# Reading a nanobody interface on a nuclear transport factor 2 family protein

The surface this nanobody covers spans a helix, the neighbouring strands and their loops on a nuclear transport factor 2 family protein from Microbacterium. All structures and binding effects here are model predictions, and experiments might show something different.

Target sequence: MRVVVESLLAEQAALLRRGEVRALAARYSADAQIVHSGGVAAGRDEIEAVFAAQFAEGVVLESLNEVGRGDDCVNYRAVLTVGGARIAVAGTFVLRDGEIWRHTTIVTTDS

Starting nanobody: DVQLQASGGGSVQAGGSLRLSCVASQNISNFYMMGWYRQVPGSQRERVALILENVPIYAGSVEGRFTISRDNAKNSIYLQMNNLKPEDSAVYYCRAYRRGSYWGQGTQVTVSS

The predicted pose of the binder on its target:
């Protein structure tokens, strides 16, 4: 399915909340990267493992809000919860050819 | 095919400290999530501490006493356990996520009254 900036976050949130790990990974290009505070997940197999780990450990998406949008990118803020902890994240999705090509995240102190 | 080698267990008196280590056979910079779990005979493994990206998360029973950390250069994660109590006695396992989940061999921690 083609990923577009207009529905990217809503579709991502729905898939995260349903735990659809394979469907989440399929939104990323074969050479995509998630660059996160702890390192890099490169390619669909490693990206699928990121979502599988979140689901397996009971990570819950509390909120996912757009804070800016370009022609092919979306900036967002999210809050995750796990084991009673709240983790605030800022991130960017960059699209290429209807797929997520780069996805960056950083843990923040401000929600 | 990730192999994890846990070590650092032993026997201590209540109030003592131990540091557990877990060395991975591969570069851990690709691991989104890693953690420590413990198990007493007859019970399921319970999560003790988790690193999600660089955020440590702890079970309530160990918060303030245990510290999880990672050292990507040494392909290792650690669990510093302070102010140990007899109820902390268990076999401790490390776990990591990469293309699947992997468990280390257990290391025994025994805390005497």
């Amino acid at each position: 399915m083609r990923v577009v900036v207009e529905s990217l976050l809503a579709e991502q949130a729905a898939l995260l909340r349903r735990g659809e790990v394979r469907a989440l990974a399929a939104r990323y290009s074969a050479d995509a990267q998630i660059v996160h505070s702890g390192g890099v997940a490169a390619g669909r197999d490693e990206i699928e493992a990121v979502f599988a780990a979140q689901f397996a450990e009971g990570v819950v998406l509390e909120s996912l809000n757009e804070v800016g949008r370009g022609d092919d990118c979306v900036n967002y803020r999210a809050v995750l919860t796990v084991g009673g902890a709240r983790i605030a994240v800022a991130g960017t999705f960059v699209l290429r050819d209807g797929e997520i090509w780069r996805h960056t995240t950083i843990v923040t102190t401000d929600s | 095919d990730v192999q994890l080698q846990a070590s650092g267990g032993g026997s201590v008196q209540a109030g003592g400290s131990l540091r557990l280590s877990c060395v991975a056979s591969q570069n851990i910079s690709n691991f989104y999530m890693m953690g420590w779990y413990r198990q007493v005979p007859g019970s399921q493994r319970e999560r003790v501490a988790l690193i999600l990206e660089n955020v440590p998360i702890y079970a309530g029973s160990v918060e303030g006493r245990f510290t999880i950390s990672r050292d990507n250069a040494k392909n290792s994660i650690y669990l510093q356990m302070n102010n140990l109590k007899p109820e902390d006695s268990a076999v401790y396992y490390c776990r990591a996520y990469r293309r699947g989940s992997y468990w280390g061999q257990g290391t025994q921690v025994t805390v005497s009254s």

Numbering runs sequentially along each chain, without an antibody scheme. Residues belong to the binder unless marked as the target's. Each variant is made from and compared with the incumbent, the best design so far.

## N54D and Y97I

Is N54D with Y97I predicted to be affinity-enhancing, affinity-reducing or affinity-neutral?

Affinity-reducing, so the starting design stays. In CDR3, Y97 rests against target A53 and E57 and hydrogen-bonds to the latter; isoleucine, lacking a hydroxyl, keeps only the alanine contact. In CDR2, D54 loses the hydrogen bond N54 makes to the backbone of target S37. Either loss could matter.

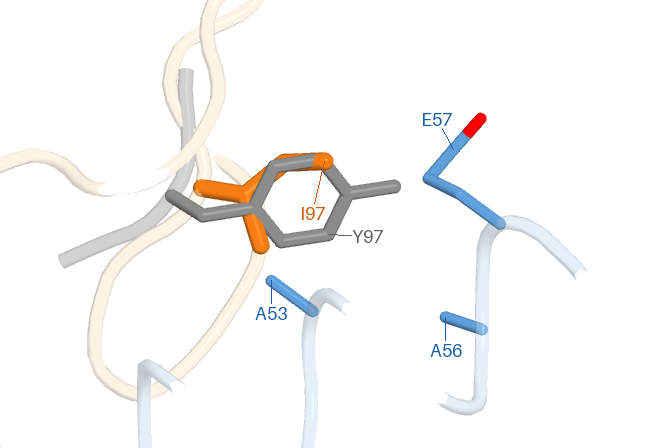
Y97I beside target A53, A56 and E57, with the old side chain gray, the new one orange and target residues blue. Each close-up shows one of several predicted models, with close polar atoms joined by dashes; a bond that most other predictions lack is treated as absent in the text.

## Y32N and E53M

How would you characterise the modelled effect of Y32N with E53M?

Favourable: predicted binding improves, and both edits are carried forward. In CDR2, E53 touches target H36 and hydrogen-bonds to target S37, whereas M53 lies against target V89 and V107, nonpolar strand residues that suit methionine. In CDR1, N32 keeps target V50 but gives up tyrosine's contacts with target H36 and Q54. The new hydrophobic packing may outweigh the lost hydrogen bonds, though neither edit is tested alone.

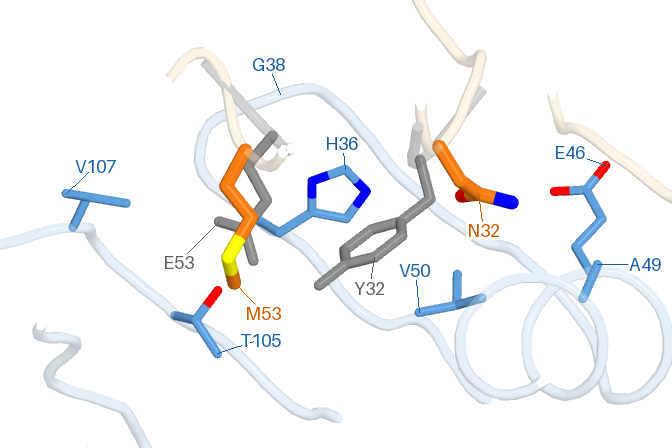
E53M and Y32N among target residues including H36, V50, T105 and V107.

## I28V and L52Y

If I28V and L52Y were adopted, would they be worth keeping?

Yes, computed binding improves, and this variant becomes the incumbent. In CDR2, L52 reaches only target I87. Tyrosine also reaches target V59, L80 and Q54, hydrogen-bonding to the glutamine: a ring with a polar tip suits a greasy patch with a polar edge. Position 28 in CDR1 makes no lasting contact either way, so Y52 is the likelier cause.

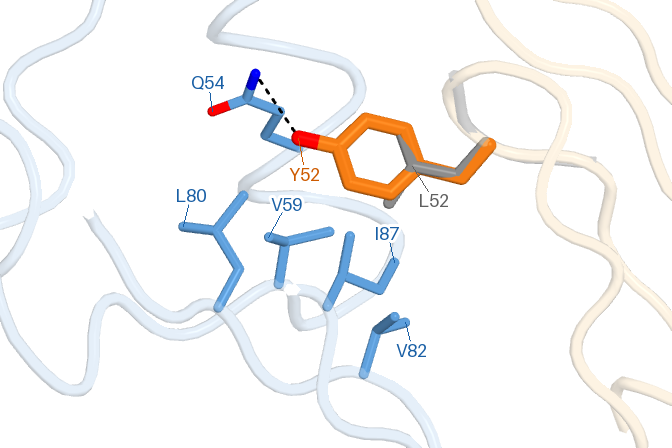
L52Y with target Q54, V59, L80, V82 and I87.

## V55I and Y97N

Does V55I with Y97N help or hurt predicted binding?

It hurts badly. N97 still touches target A53 and finds a hydrogen bond to the backbone of target A49, but loses tyrosine's hold on target A56 and E57. In CDR2, I55 meets target I87 and V107 just as valine does, which points suspicion at position 97.

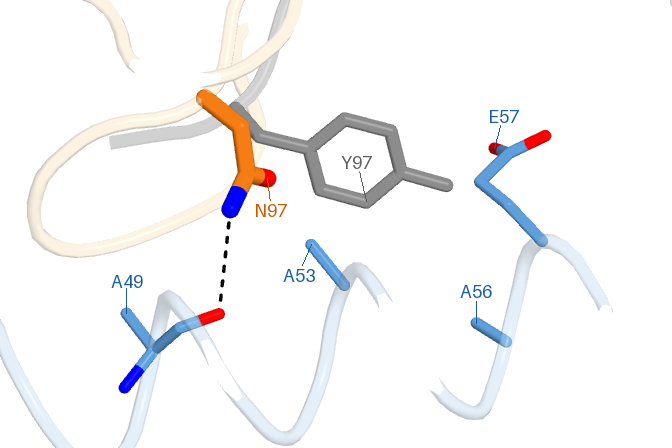
Y97N with target A49, A53, A56 and E57.

## N32D and Y52G

Could you say whether the N32D and Y52G variant loses or gains predicted affinity?

It loses a great deal, and cannot be placed reliably on the target, so its contacts are unknown. Glycine removes the ring that sits among target Q54, V59, L80 and I87, while aspartate puts a charge where N32 meets the nonpolar target V50. Both are plausible costs.

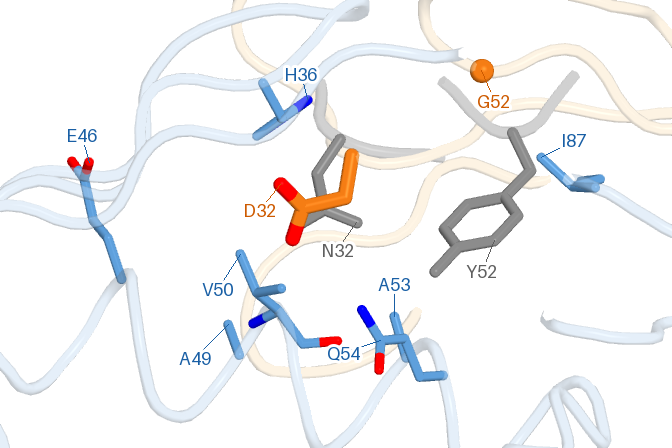
Y52G and N32D laid onto the earlier design's pose, near target H36, V50, Q54 and I87.

## N32Y and R95N

Which tag fits the prediction for N32Y with R95N: better, worse or tie?

Worse. Y32 regains target H36 and its hydrogen bond to target Q54, but in CDR3 the short, neutral N95 cannot replace arginine's salt bridge to target E57. That loss may outweigh the added contacts, or the tyrosine may itself be unhelpful.

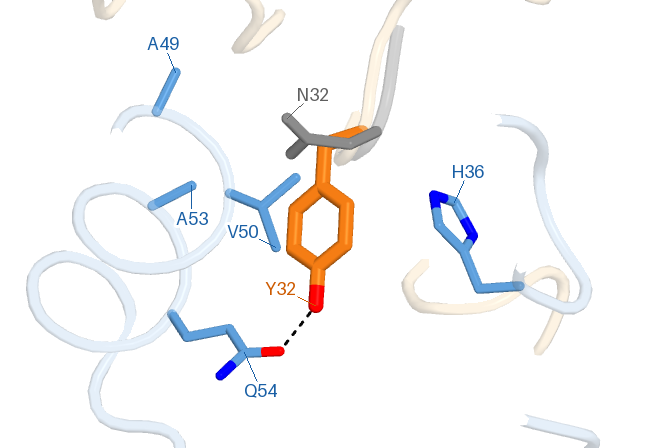
N32Y with target H36, A49, V50, A53 and Q54.

## S29L and Y97M

Would you categorise S29L with Y97M as enhancing, reducing or preserving modelled affinity?

Reducing. M97 only grazes target A53 and E57, without tyrosine's packing or hydrogen bond. In CDR1, S29 brushes target G38 and G39, while leucine finds no stable partner. N54 also loses its hydrogen bond to target S37, so the cost may be shared.

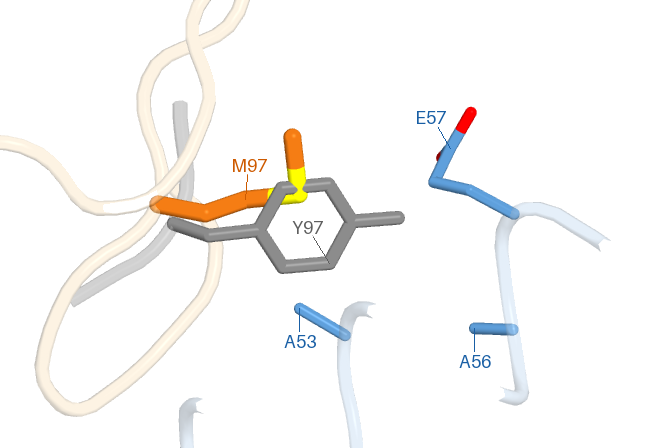
Y97M with target A53, A56 and E57.

## N30S and N32A

What effect are N30S and N32A expected to have on binding?

A favourable one: predicted binding improves, and both CDR1 edits join the incumbent. A32 keeps the contact with target V50, and its methyl group may suit valine better than an amide does. S30 skims target V40, where N30 has no steady contact. Elsewhere, M53 gains target H36 and R99 gains target D45, while N54 loses its hydrogen bond to target S37, so the benefit may be partly indirect.

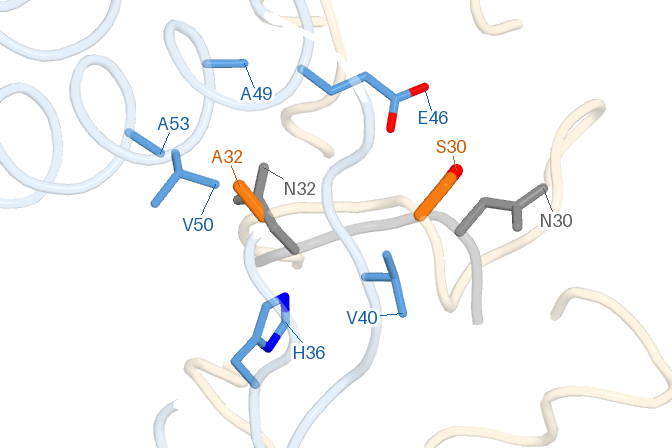
N32A and N30S among target residues including H36, V40 and V50.

## S29Q and L50T

Would S29Q and L50T be worth adopting for binding purposes?

No, predicted binding declines steeply. In the incumbent, S29 forms a backbone-to-backbone hydrogen bond with target V40, and L50 in CDR2 leans on target E57. Q29 and the shorter T50 only brush these partners. Y52 also loses target L80 and I87, suggesting a disturbance that spreads beyond the edited sites.

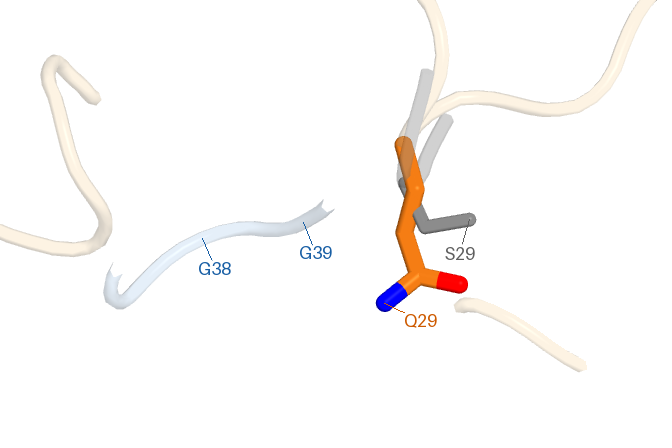
S29Q with target G38 and G39.

## A32G and R99N

In the model, does A32G with R99N help or hurt?

It hurts greatly. In CDR3, R99 lies against the acidic target D45 and E46 and forms a salt bridge with the latter; neutral asparagine hardly reaches the helix. G32, with no side chain, keeps only a faint touch on target V50. Lost charge pairing and lost packing could both contribute.

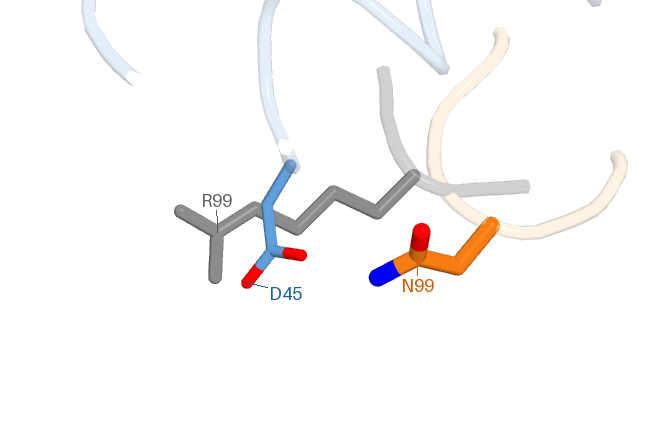
R99N near target D45, with the old binder laid onto the new pose.

## V55F and R99Y

Relative to the incumbent, does the V55F and R99Y variant lose or gain computed affinity?

It loses heavily. Y99 touches target E48 but gives up the salt bridge to target E46. F55 keeps target I87 and V107 and adds target T109, yet M33 in CDR1 loses target A53 and Q54. Extra aromatic surface appears not to repay these losses.

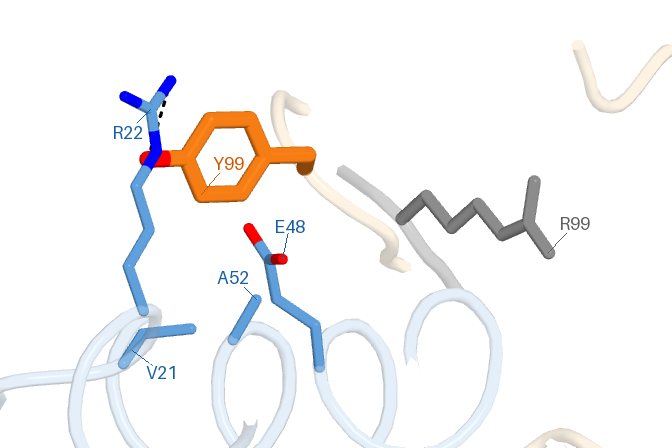
R99Y near target V21, R22, E48 and A52, with the old binder laid onto the new pose.

## S30N and Y52L

Is the S30N and Y52L variant predicted to be better, worse or tied?

Far worse. Both edits restore starting residues. Position 30 skims target V40 either way, but leucine keeps only target I87 among tyrosine's partners, and the adjacent M53 loses target H36 and V107. This supports the inference that Y52 anchors CDR2.

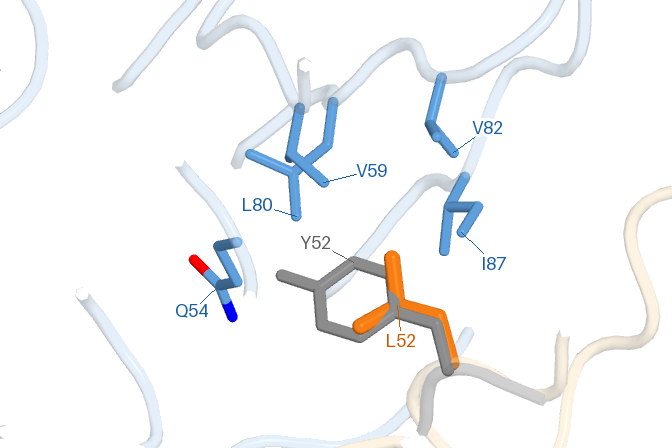
Y52L with target Q54, V59, L80, V82 and I87.

## Y52W and N54S

Is Y52W with N54S modelled as affinity-enhancing, affinity-reducing or affinity-neutral?

Affinity-reducing. Tryptophan covers tyrosine's patch and adds target V82, but lacks the hydrogen bond to target Q54, and M53 loses target V89. S54 bonds to the backbone of target S37, which N54 now only grazes. A larger ring may be an imperfect substitute, though the serine's effect cannot be separated.

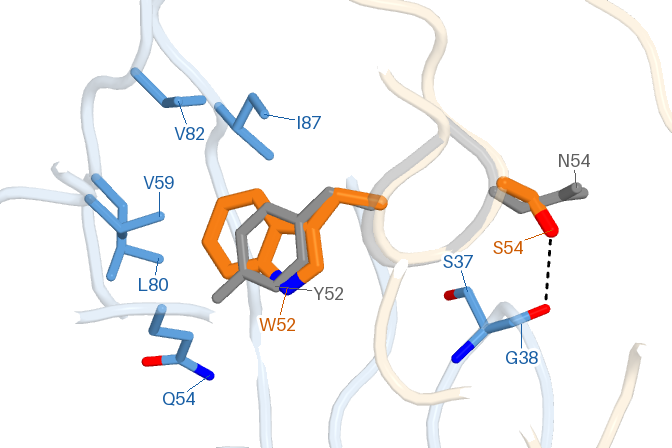
Y52W and N54S with target S37, G38, Q54, V59, L80, V82 and I87.

## S29W and Y52Q

How would you describe the effect of S29W with Y52Q?

Strongly unfavourable: predicted binding suffers. Glutamine is polar and flexible, and merely brushes the patch that tyrosine's ring occupies. W29 rests on target G38 and G39 but loses the backbone hydrogen bond to target V40.

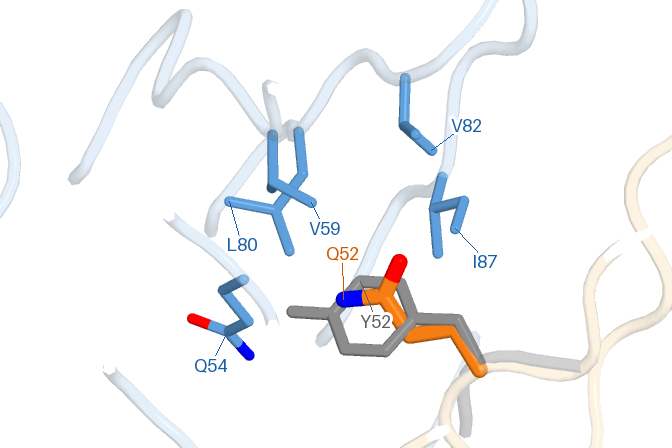
Y52Q with target Q54, V59, L80, V82 and I87.

## F31E and Y97M

If F31E and Y97M were introduced, would they merit keeping?

No, modelled binding falls sharply. M97 holds target A53 but loses target A56 and E57, and L50 also slips off that glutamate. Position 31 in CDR1 scarcely touches the target before or after, so its contacts do not explain why this variant falls further than the earlier one with Y97M.

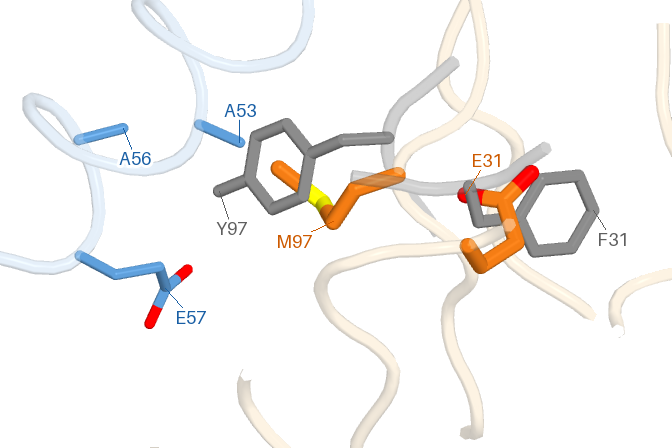
Y97M and F31E, with target A53, A56 and E57.

## Y52A and Y97E

Is Y52A with Y97E expected to help or hurt?

It hurts severely, and no dependable bound arrangement emerges. Alanine is presumably too short to span the patch around target L80, and glutamate puts a negative charge where Y97 meets the acidic target E57, which may repel it.

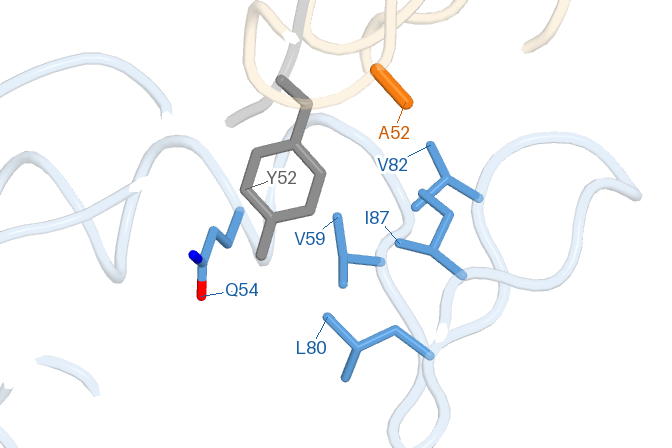
Y52A with target Q54, V59, L80, V82 and I87.

## S30T and R95S

Can you tell whether the S30T and R95S variant loses or gains predicted affinity?

It loses by a wide margin. S95 has no lasting target contact, so the salt bridge to target E57 disappears. T30 gives up only a faint touch on target V40, making the missing arginine the likelier cause, although M53 and framework R70 also lose some packing.

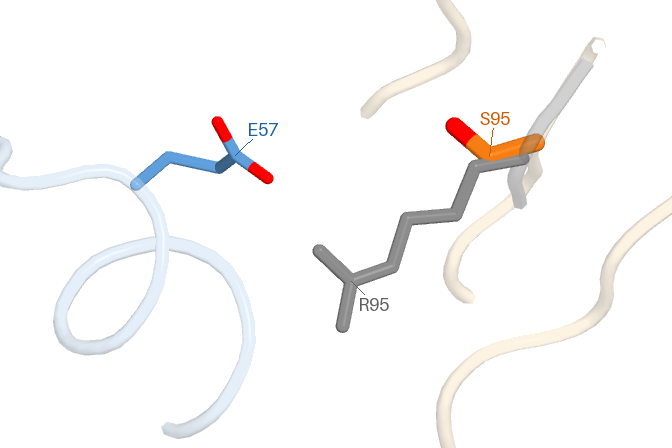
R95S with target E57.

## F31L and Y52E

Better, worse or tie: how would you tag the prediction for F31L with Y52E?

Far worse. E52 keeps a hydrogen bond to target Q54 and contact with target I87, but loses target V59 and L80, so that bond alone seems insufficient. L31 loses a slight contact with target H36, and R99 loses its salt bridge to target E46, which may add to the cost.

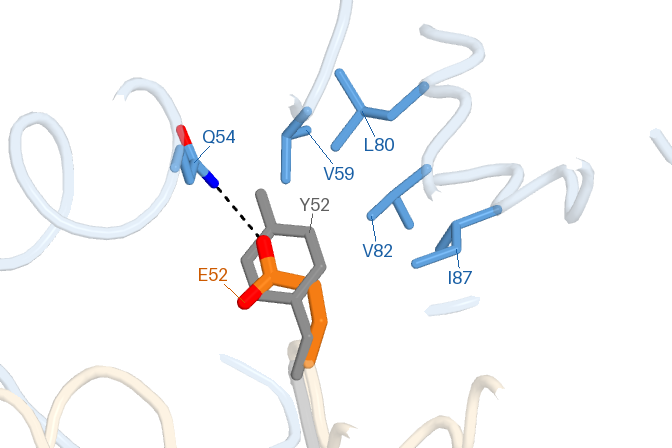
Y52E with target Q54, V59, L80, V82 and I87.

## What this target wants from a binder

The best design is the incumbent formed by N30S and N32A. It differs from the start by I28V, N30S, Y32A, L52Y and E53M, and is predicted to bind far better, with a confidently modelled interface.

Final nanobody: DVQLQASGGGSVQAGGSLRLSCVASQNVSSFAMMGWYRQVPGSQRERVALIYMNVPIYAGSVEGRFTISRDNAKNSIYLQMNNLKPEDSAVYYCRAYRRGSYWGQGTQVTVSS

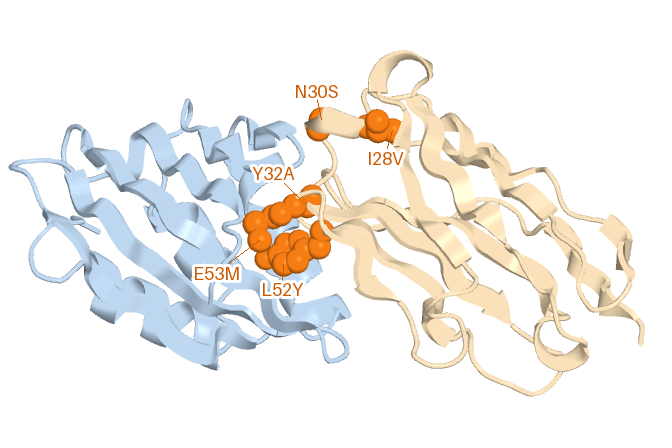
The whole final complex, with the target pale blue, the binder pale orange and side chains that differ from the start as orange spheres.

On the target's nonpolar strands, the predictions favour a hydrophobic CDR2. Y52 combines ring packing against target V59, L80 and I87 with a hydrogen bond to target Q54, while M53, V55 and I57 cover the neighbouring surface.

Along the target's helix, they favour positive charge and hydrogen-bond donors. R95, Y97 and framework Y37 and R47 converge on target E57, with M33 and L50 packed alongside, while R98 and R99 pair with target E46. In CDR1 they favour small residues, with A32 against target V50 and the backbone of S29 bonded to target V40.

Because edits come in pairs, each single-position preference is an inference. Still, the predictions argue against replacing Y52 or Y97, removing the charge at 95 or 99, or enlarging position 29, even when the variant gains contacts elsewhere.